# Shaping a minibinder against a bacterial YCII-related domain-containing protein

The surface covered on this bacterial YCII-related domain-containing protein is a helical stretch lying beside a glycine-rich strand. It mixes aromatic and aliphatic side chains with acidic and basic ones, and an 89-residue minibinder meets it mainly with strands and loops. All structures and outcomes here come from computation, and none has been checked in the laboratory.

Target sequence: MNEYMLLMHEDANDPQAADDPERWRQYLARLRSSGRFDGGSAIGSGERFRKGHPSQPSGRGLGGFIRVRAASLQEAEGFLVGNPVFEAGGTVEVRELPQT

Starting binder: RRRRVRVRFRMSRPRRAAWRNARVDGVDVFVFLSDDAAAAATAKGGVAVTADGTAVTVFVEDADNVTVDVTVDEDGTFDITIDFDVPDD

A model of the two together, with the target as the first chain:
Amino acid sequence: MNEYMLLMHEDANDPQAADDPERWRQYLARLRSSGRFDGGSAIGSGERFRKGHPSQPSGRGLGGFIRVRAASLQEAEGFLVGNPVFEAGGTVEVRELPQT
Amino acid sequence: RRRRVRVRFRMSRPRRAAWRNARVDGVDVFVFLSDDAAAAATAKGGVAVTADGTAVTVFVEDADNVTVDVTVDEDGTFDITIDFDVPDD
Repeated sequence: MNEYMLLMHEDANDPQAADDPERWRQYLARLRSSGRFDGGSAIGSGERFRKGHPSQPSGRGLGGFIRVRAASLQEAEGFLVGNPVFEAGGTVEVRELPQT
Repeated sequence: RRRRVRVRFRMSRPRRAAWRNARVDGVDVFVFLSDDAAAAATAKGGVAVTADGTAVTVFVEDADNVTVDVTVDEDGTFDITIDFDVPDD
């Protein structure tokens, strides 16, 4: 099993659907039932730092993350189904977190 | 036998929505803040509290006797305290 991060962006065509508490409840219930859910959170504003440079505001983009376990990227893509951001037309980036 | 568990979240007022998840003693706790009280009212199985114009919806899986207390600081930070009973091992 590998671990994947679903990085949800703030670009949904239907922001109200993307932010719907009932859609989130249903999605998280399915994730928990799968036995593959490792948690998540909304992502708020921030700053970006680079040594020797002034800090900059974090750009628009990320609104949340979810961690899931799957055997492959293709299997991890299955967790897009019912994801409120994805179903509302938002971008969800799926990235592997290497295991140690 | 049952144990009473307390989980606290501190969250800024959202522009539209914000959420956090924590897992404590095998129980998943999900907190959703929304400026849309009508949408929050349609959520099943949760505890909803409105504080300072924000709907706070709490979902706690596999736990009983869920209580939610919400206070809002002068800076607009929500202090959300959730208490619930967990089953024996």

Each step mutates the working design, meaning the best one so far, and is judged against it.

## The second strand and its surroundings

We begin with glycine in place of the binder's Arg23, a second-strand residue that hydrogen-bonds to the backbone of target Phe37. The variant ranks lower. Glycine makes no lasting contact, and binder Glu61 stops resting against target Arg32. Both the lost bond and a more flexible strand could contribute.

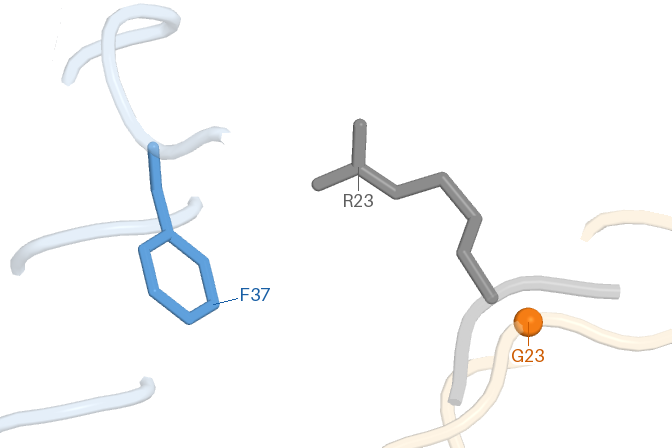
Glycine in place of Arg23 near target Phe37, with the old side chain gray, the new residue orange and the target blue. The close-ups each come from a single predicted structure, whose polar contacts are dashed; some don't hold up in repeat predictions, and the text doesn't count them.

Next comes phenylalanine in place of Trp19. On the same strand, this tryptophan lies against target Met8, Trp24, Gly40, Ser41 and Ala42, and its backbone hydrogen-bonds to that of Ala42. A weaker binder is expected. No reliable binding geometry emerges, perhaps because the smaller ring cannot span the target's helix and strand.

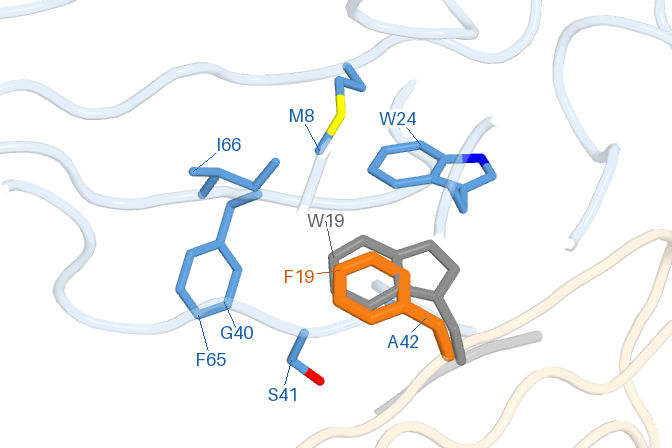
Phenylalanine in place of Trp19, with target Met8, Trp24 and Gly40 to Ala42.

One step combines methionine in place of Phe32, serine in place of Phe59 and glutamine in place of Glu61. Third-strand Phe32 touches target Asp19, Pro21 and Trp24, fifth-strand Phe59 meets target Arg25, and loop residue Glu61 forms a salt bridge with target Arg32. The combination is far inferior by the score, and its placement is uncertain. Aromatic surface and a charge disappear together, so the blame cannot be assigned.

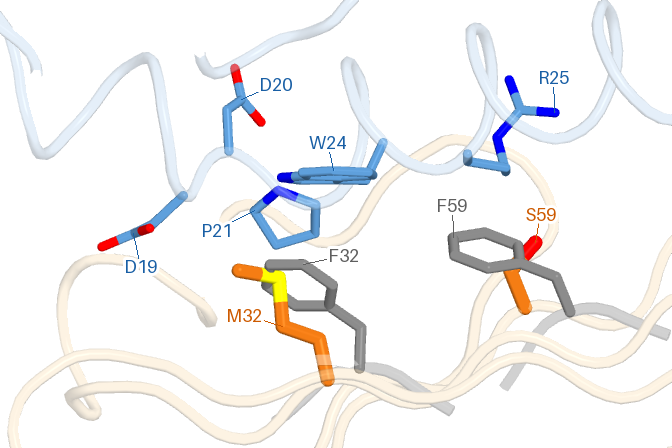
Methionine in place of Phe32 and serine in place of Phe59, near target Pro21, Trp24 and Arg25.

Threonine in place of Arg16 alters a loop residue that leans on target Pro15 and pairs with target Asp19. This ranks far lower. The binder has no convincing position, suggesting that the salt bridge, which short, neutral threonine cannot make, helps locate it.

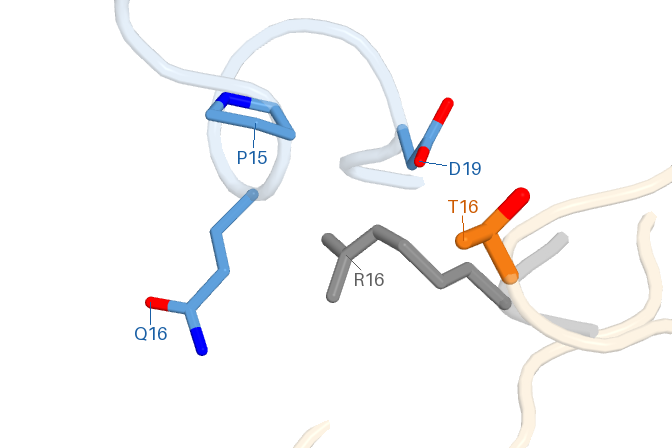
Threonine in place of Arg16, laid onto the earlier design's pose, with target Pro15, Gln16 and Asp19.

With isoleucine in place of Trp19, we return to the ring between target Trp24 and the Gly40 strand. The mutation is computed to be highly unfavorable, and the complex is poorly defined. A compact, branched side chain probably cannot replace the broad indole face.

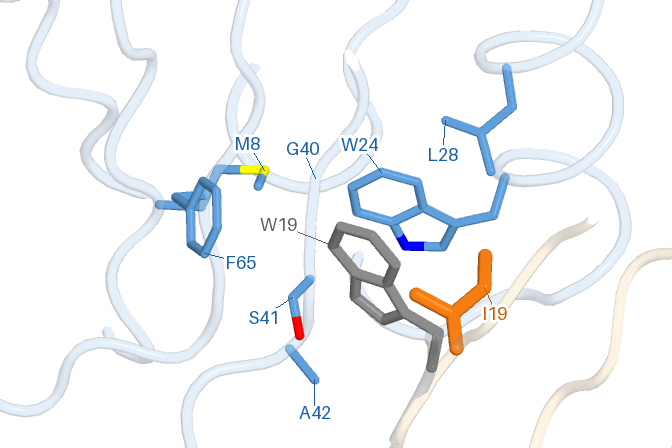
Isoleucine in place of Trp19, with target Trp24, Leu28 and Gly40 to Ala42.

Leucine in place of Arg13 changes a binder loop position with no persistent target contact. It ranks lower. Leucine makes none either, so the contacts leave this result unexplained.

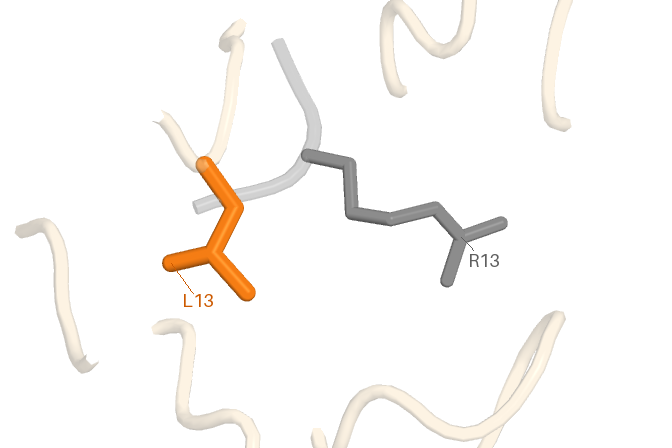
Leucine in place of Arg13, with no target residue close enough to draw.

## The sheet face and the binder's helix

Now we have serine in place of Asp28, tyrosine in place of Phe30 and methionine in place of Ala40. On the third strand, Asp28 meets target Arg32 and Phe30 covers target Trp24 and Leu28, while helical Ala40 grazes target Pro21. This variant is expected to bind much more weakly, and it cannot be placed with confidence. A hydroxyl on a nonpolar patch might be costly, but no mutation is isolated.

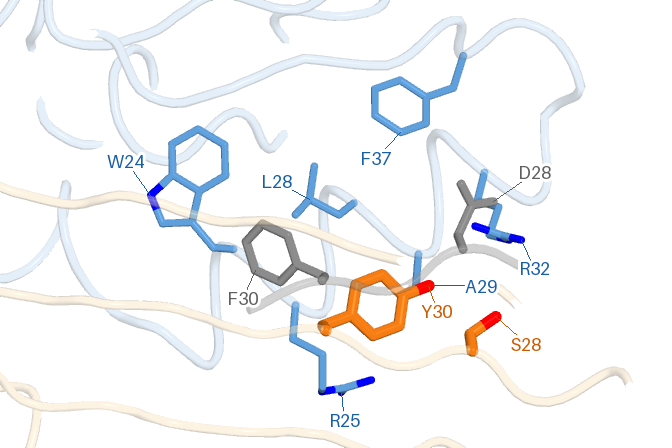
Tyrosine in place of Phe30 and serine in place of Asp28, near target Trp24, Leu28 and Arg32.

Leucine in place of Trp19 again replaces the indole lying against target Trp24 and the neighboring strand. By the score it is far inferior. No dependable arrangement is found, which suggests that hydrophobicity alone is insufficient here.

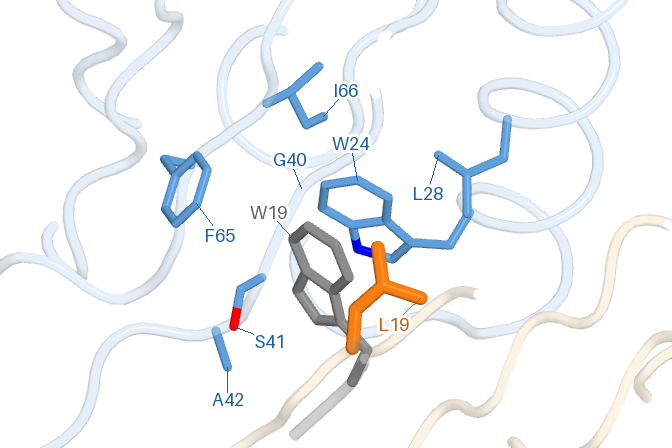
Leucine in place of Trp19, with target Trp24, Leu28 and Gly40 to Ala42.

The next step puts glutamate in place of Asn21, valine in place of Ala39 and aspartate in place of Ala41. Second-strand Asn21 touches target Phe37 and shares a backbone hydrogen bond with target Gly40. In the binder's helix, Ala39 brushes target Asp20 and Pro21, and Ala41 has no regular partner. The variant ranks higher and becomes the working design.

The binder shifts. Glu21 forms a salt bridge with target Arg32 while still touching Phe37, Val39 settles against target Pro21, and Asp41 remains unengaged. Binder Trp19, Phe30 and Thr57 gain contacts with target Leu28, Arg25 and Pro21, respectively. Backbone hydrogen bonds are lost from Trp19 to target Ala42 and from binder Lys44 to target Glu22 and Arg25. The new charge pair and nonpolar packing plausibly outweigh those losses, though the credit belongs to the set.

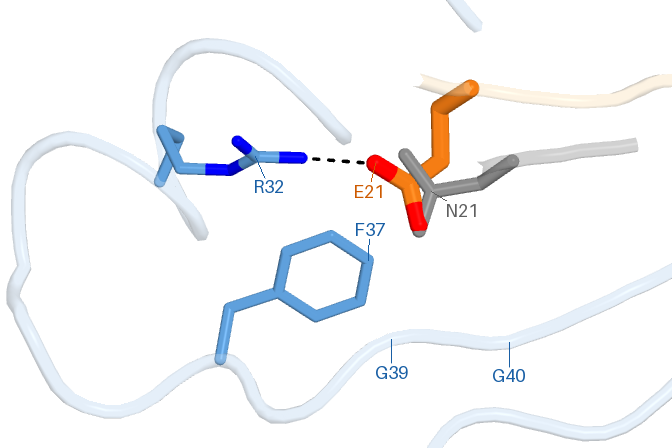
Glutamate in place of Asn21, with target Arg32, Phe37, Gly39 and Gly40.

Leucine in place of Phe59 replaces a ring that now touches both Pro21 and Arg25 of the target. The change is computed to be unfavorable. Leucine keeps only Arg25, apparently lacking the reach to cover the proline too.

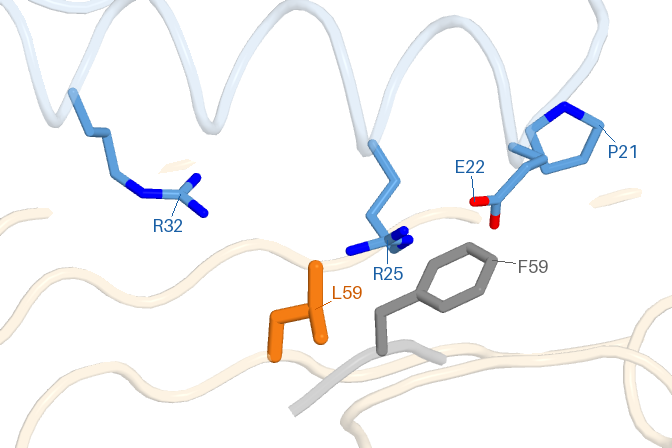
Leucine in place of Phe59, near target Pro21 and Arg25.

Phenylalanine in place of Ala18 comes with phenylalanine in place of Arg23 and glutamate in place of Val39. Second-strand Ala18 skims target Ala42, Arg23 now lies against the like-charged target Arg32, and Val39 covers target Pro21. Together they rank far lower.

Phe18 reaches target Ala42 and Ile43, Phe23 stays against Arg32, and Trp19 regains its backbone bond. However, Glu39 hardly reaches Pro21, binder Thr57 and Phe59 leave that proline, and Phe30 loses target Arg25. The loosening along the target's helix may outweigh the gains along its strand.

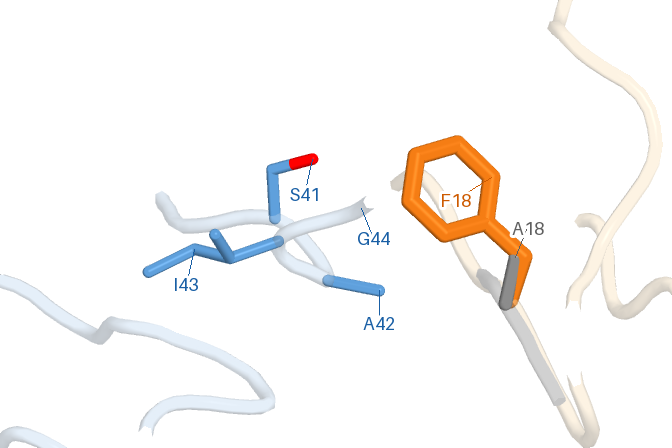
Phenylalanine in place of Ala18, beside target Ser41, Ala42, Ile43 and Gly44.

## The loops and the aromatic center

Aspartate in place of Glu74 shortens a binder loop residue with no stable target contact. The ranking is essentially unchanged, and Glu74 stays. Aspartate is equally uninvolved and keeps the charge, which probably explains the indifference.

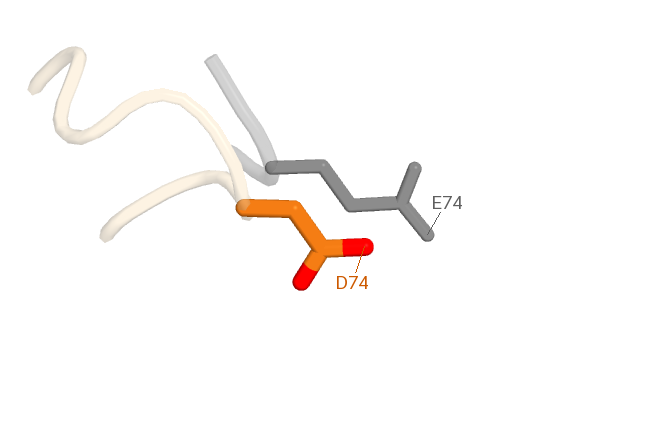
Aspartate in place of Glu74, with no target residue near enough to show.

Valine in place of Trp19 tests the indole in its shifted setting, against target Trp24, Leu28, Gly40 to Ala42, and Ile66. Much weaker binding is predicted. Valine retains only Trp24 and Leu28, losing the target's strands. Since phenylalanine costs less than any aliphatic replacement tried, a large, flat ring seems to be what this site needs.

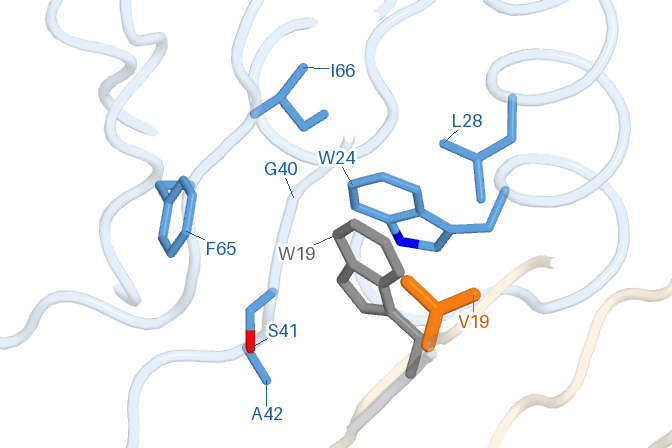
Valine in place of Trp19, with target Trp24, Leu28, Gly40 to Ala42, and Ile66.

Proline in place of Lys44 affects a loop residue that now only grazes target Glu22. This design is superior by the score, and the mutation is carried forward. Proline has no lasting target contact, so the interface offers no explanation, though it might stiffen the loop.

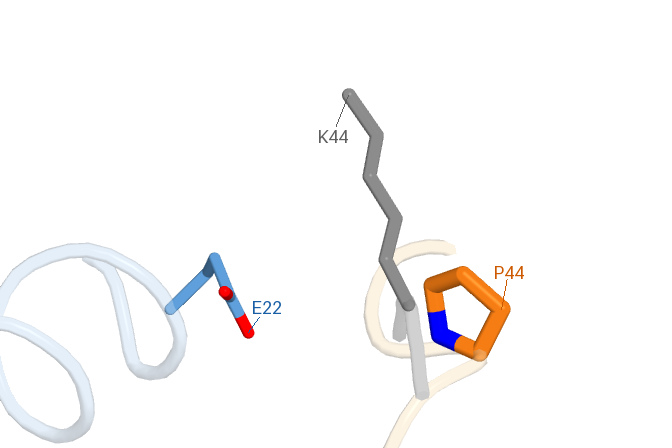
Proline in place of Lys44, near target Glu22.

Tryptophan in place of Phe30 enlarges the ring resting on target Trp24, Arg25 and Leu28. The result ranks lower. Tryptophan keeps only Leu28. Elsewhere, binder Arg15 loses a hydrogen bond to target Ser45, Phe59 leaves target Pro21, and Glu61 loses a salt bridge to target Arg25. The extra bulk likely disturbs the fit across the sheet.

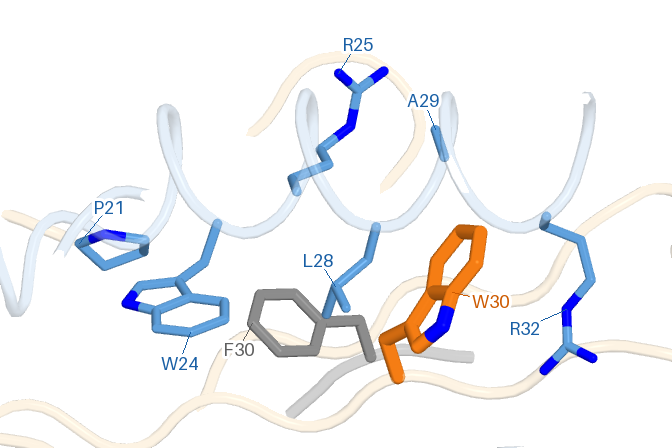
Tryptophan in place of Phe30, facing target Trp24, Arg25 and Leu28.

## Around the target's Asp19 and Pro21

Lysine in place of Arg16 keeps the charge of a residue that touches target Pro15 and forms a salt bridge with Asp19. It is expected to be a weaker binder. Lysine merely brushes both residues, and the bridge is gone. Taken with the threonine result, this suggests that arginine's reach and forked guanidinium group matter.

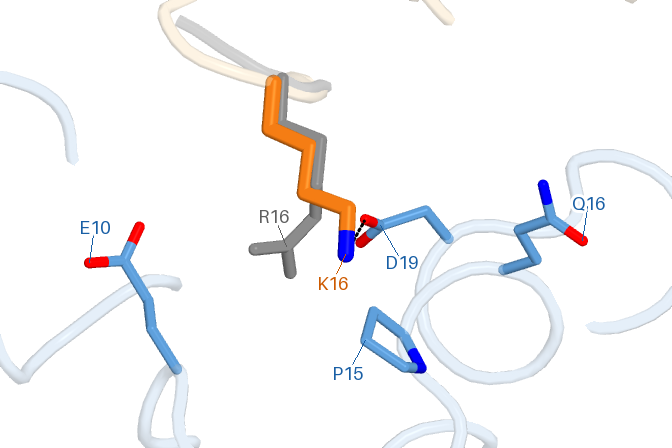
Lysine in place of Arg16, with target Glu10, Pro15, Gln16 and Asp19.

Valine in place of Phe32 changes the side chain covering target Asp19, Pro21 and Trp24. This is computed to be strongly unfavorable. No trustworthy complex results, as with the earlier combination containing methionine here, so the ring may be an anchor.

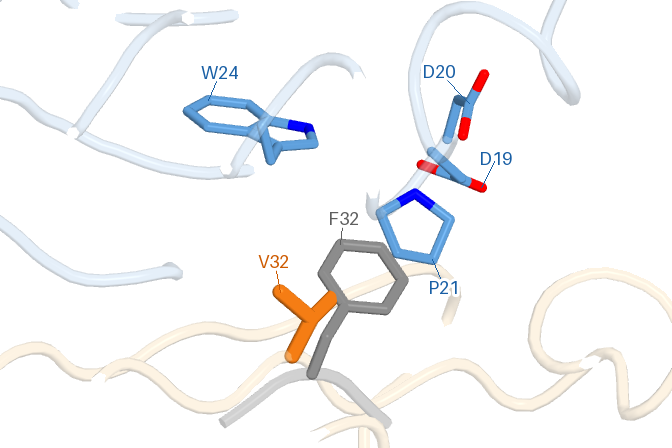
Valine in place of Phe32, near target Asp19, Asp20, Pro21 and Trp24.

Isoleucine in place of Thr57 modifies a fifth-strand residue that by now has no consistent target contact. It ranks higher and joins the working design. Ile57 sits against target Pro21 and Phe32 gains target Asp20, although Arg15 loses its bond to target Ser45. Isoleucine keeps the branching that suits a strand, and its extra nonpolar surface probably complements the proline ring.

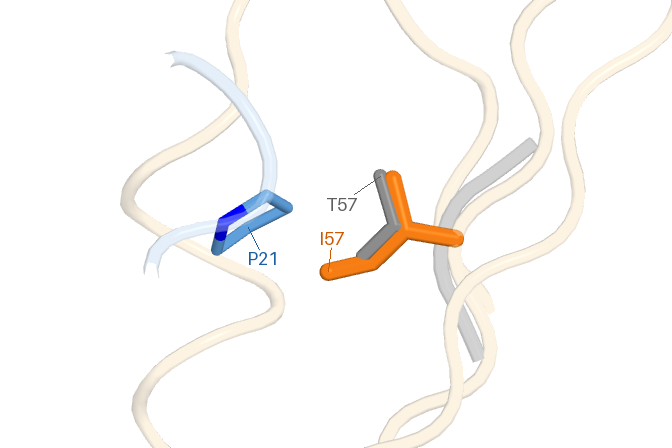
Isoleucine in place of Thr57, beside target Pro21.

Asparagine in place of Ala17 changes a second-strand residue nestled against target Asp19. The variant is far inferior by the score. Asn17 keeps that contact and adds a hydrogen bond to Asp19, while Phe32 loses target Asp20. These changes hardly explain so large a drop, though crowding or the cost of burying polar groups might.

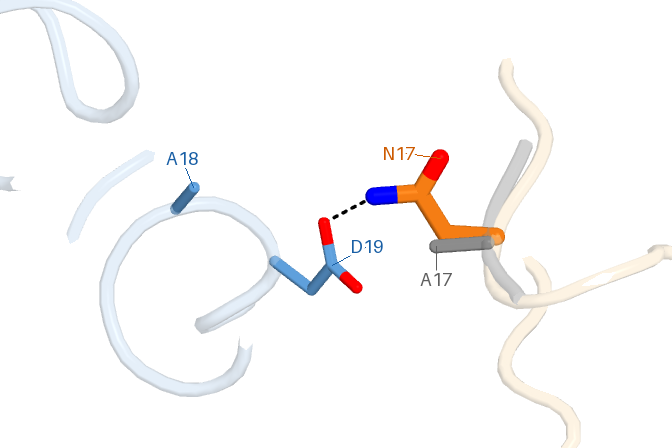
Asparagine in place of Ala17, beside target Ala18 and Asp19.

## The whole interface

The best design ranks far higher than the start, and its interface is predicted with confidence. It carries the new residues Glu21, Val39, Asp41, Pro44 and Ile57.

Final binder: RRRRVRVRFRMSRPRRAAWREARVDGVDVFVFLSDDAAVADTAPGGVAVTADGTAVIVFVEDADNVTVDVTVDEDGTFDITIDFDVPDD

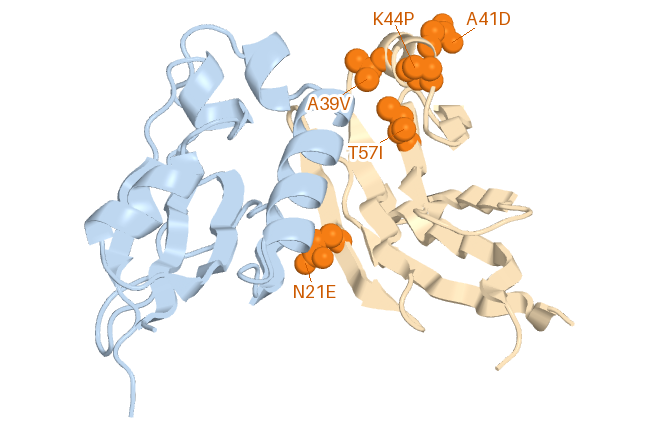
The final complex, with the target pale blue, the binder pale orange and the side chains that differ from the start as orange spheres.

The predictions favor an aromatic center on the binder: Trp19 spanning target Trp24 and the Gly40 to Ala42 strand, with phenylalanines at 30, 32 and 59 along the target's helix. They also favor nonpolar cover for target Pro21, supplied by Ile57 and by Val39, although the valine was only introduced in combination.

Around that center, the preferred design pairs opposite charges. Binder Arg15 meets target Glu10, Arg16 meets target Asp19, Glu21 and Asp28 meet target Arg32, and Glu61 meets target Arg25. Alanine suits binder position 17, and proline at 44 helps without a steady contact.

The predictions argue against shrinking the binder's Trp19, Phe32 or Phe59, enlarging Phe30, and replacing Arg16 even with lysine. They also disfavor asparagine at 17, glycine at 23 and leucine at 13. On this surface, neither a conserved charge nor an added hydrogen bond appears to make up for a side chain that fits less well.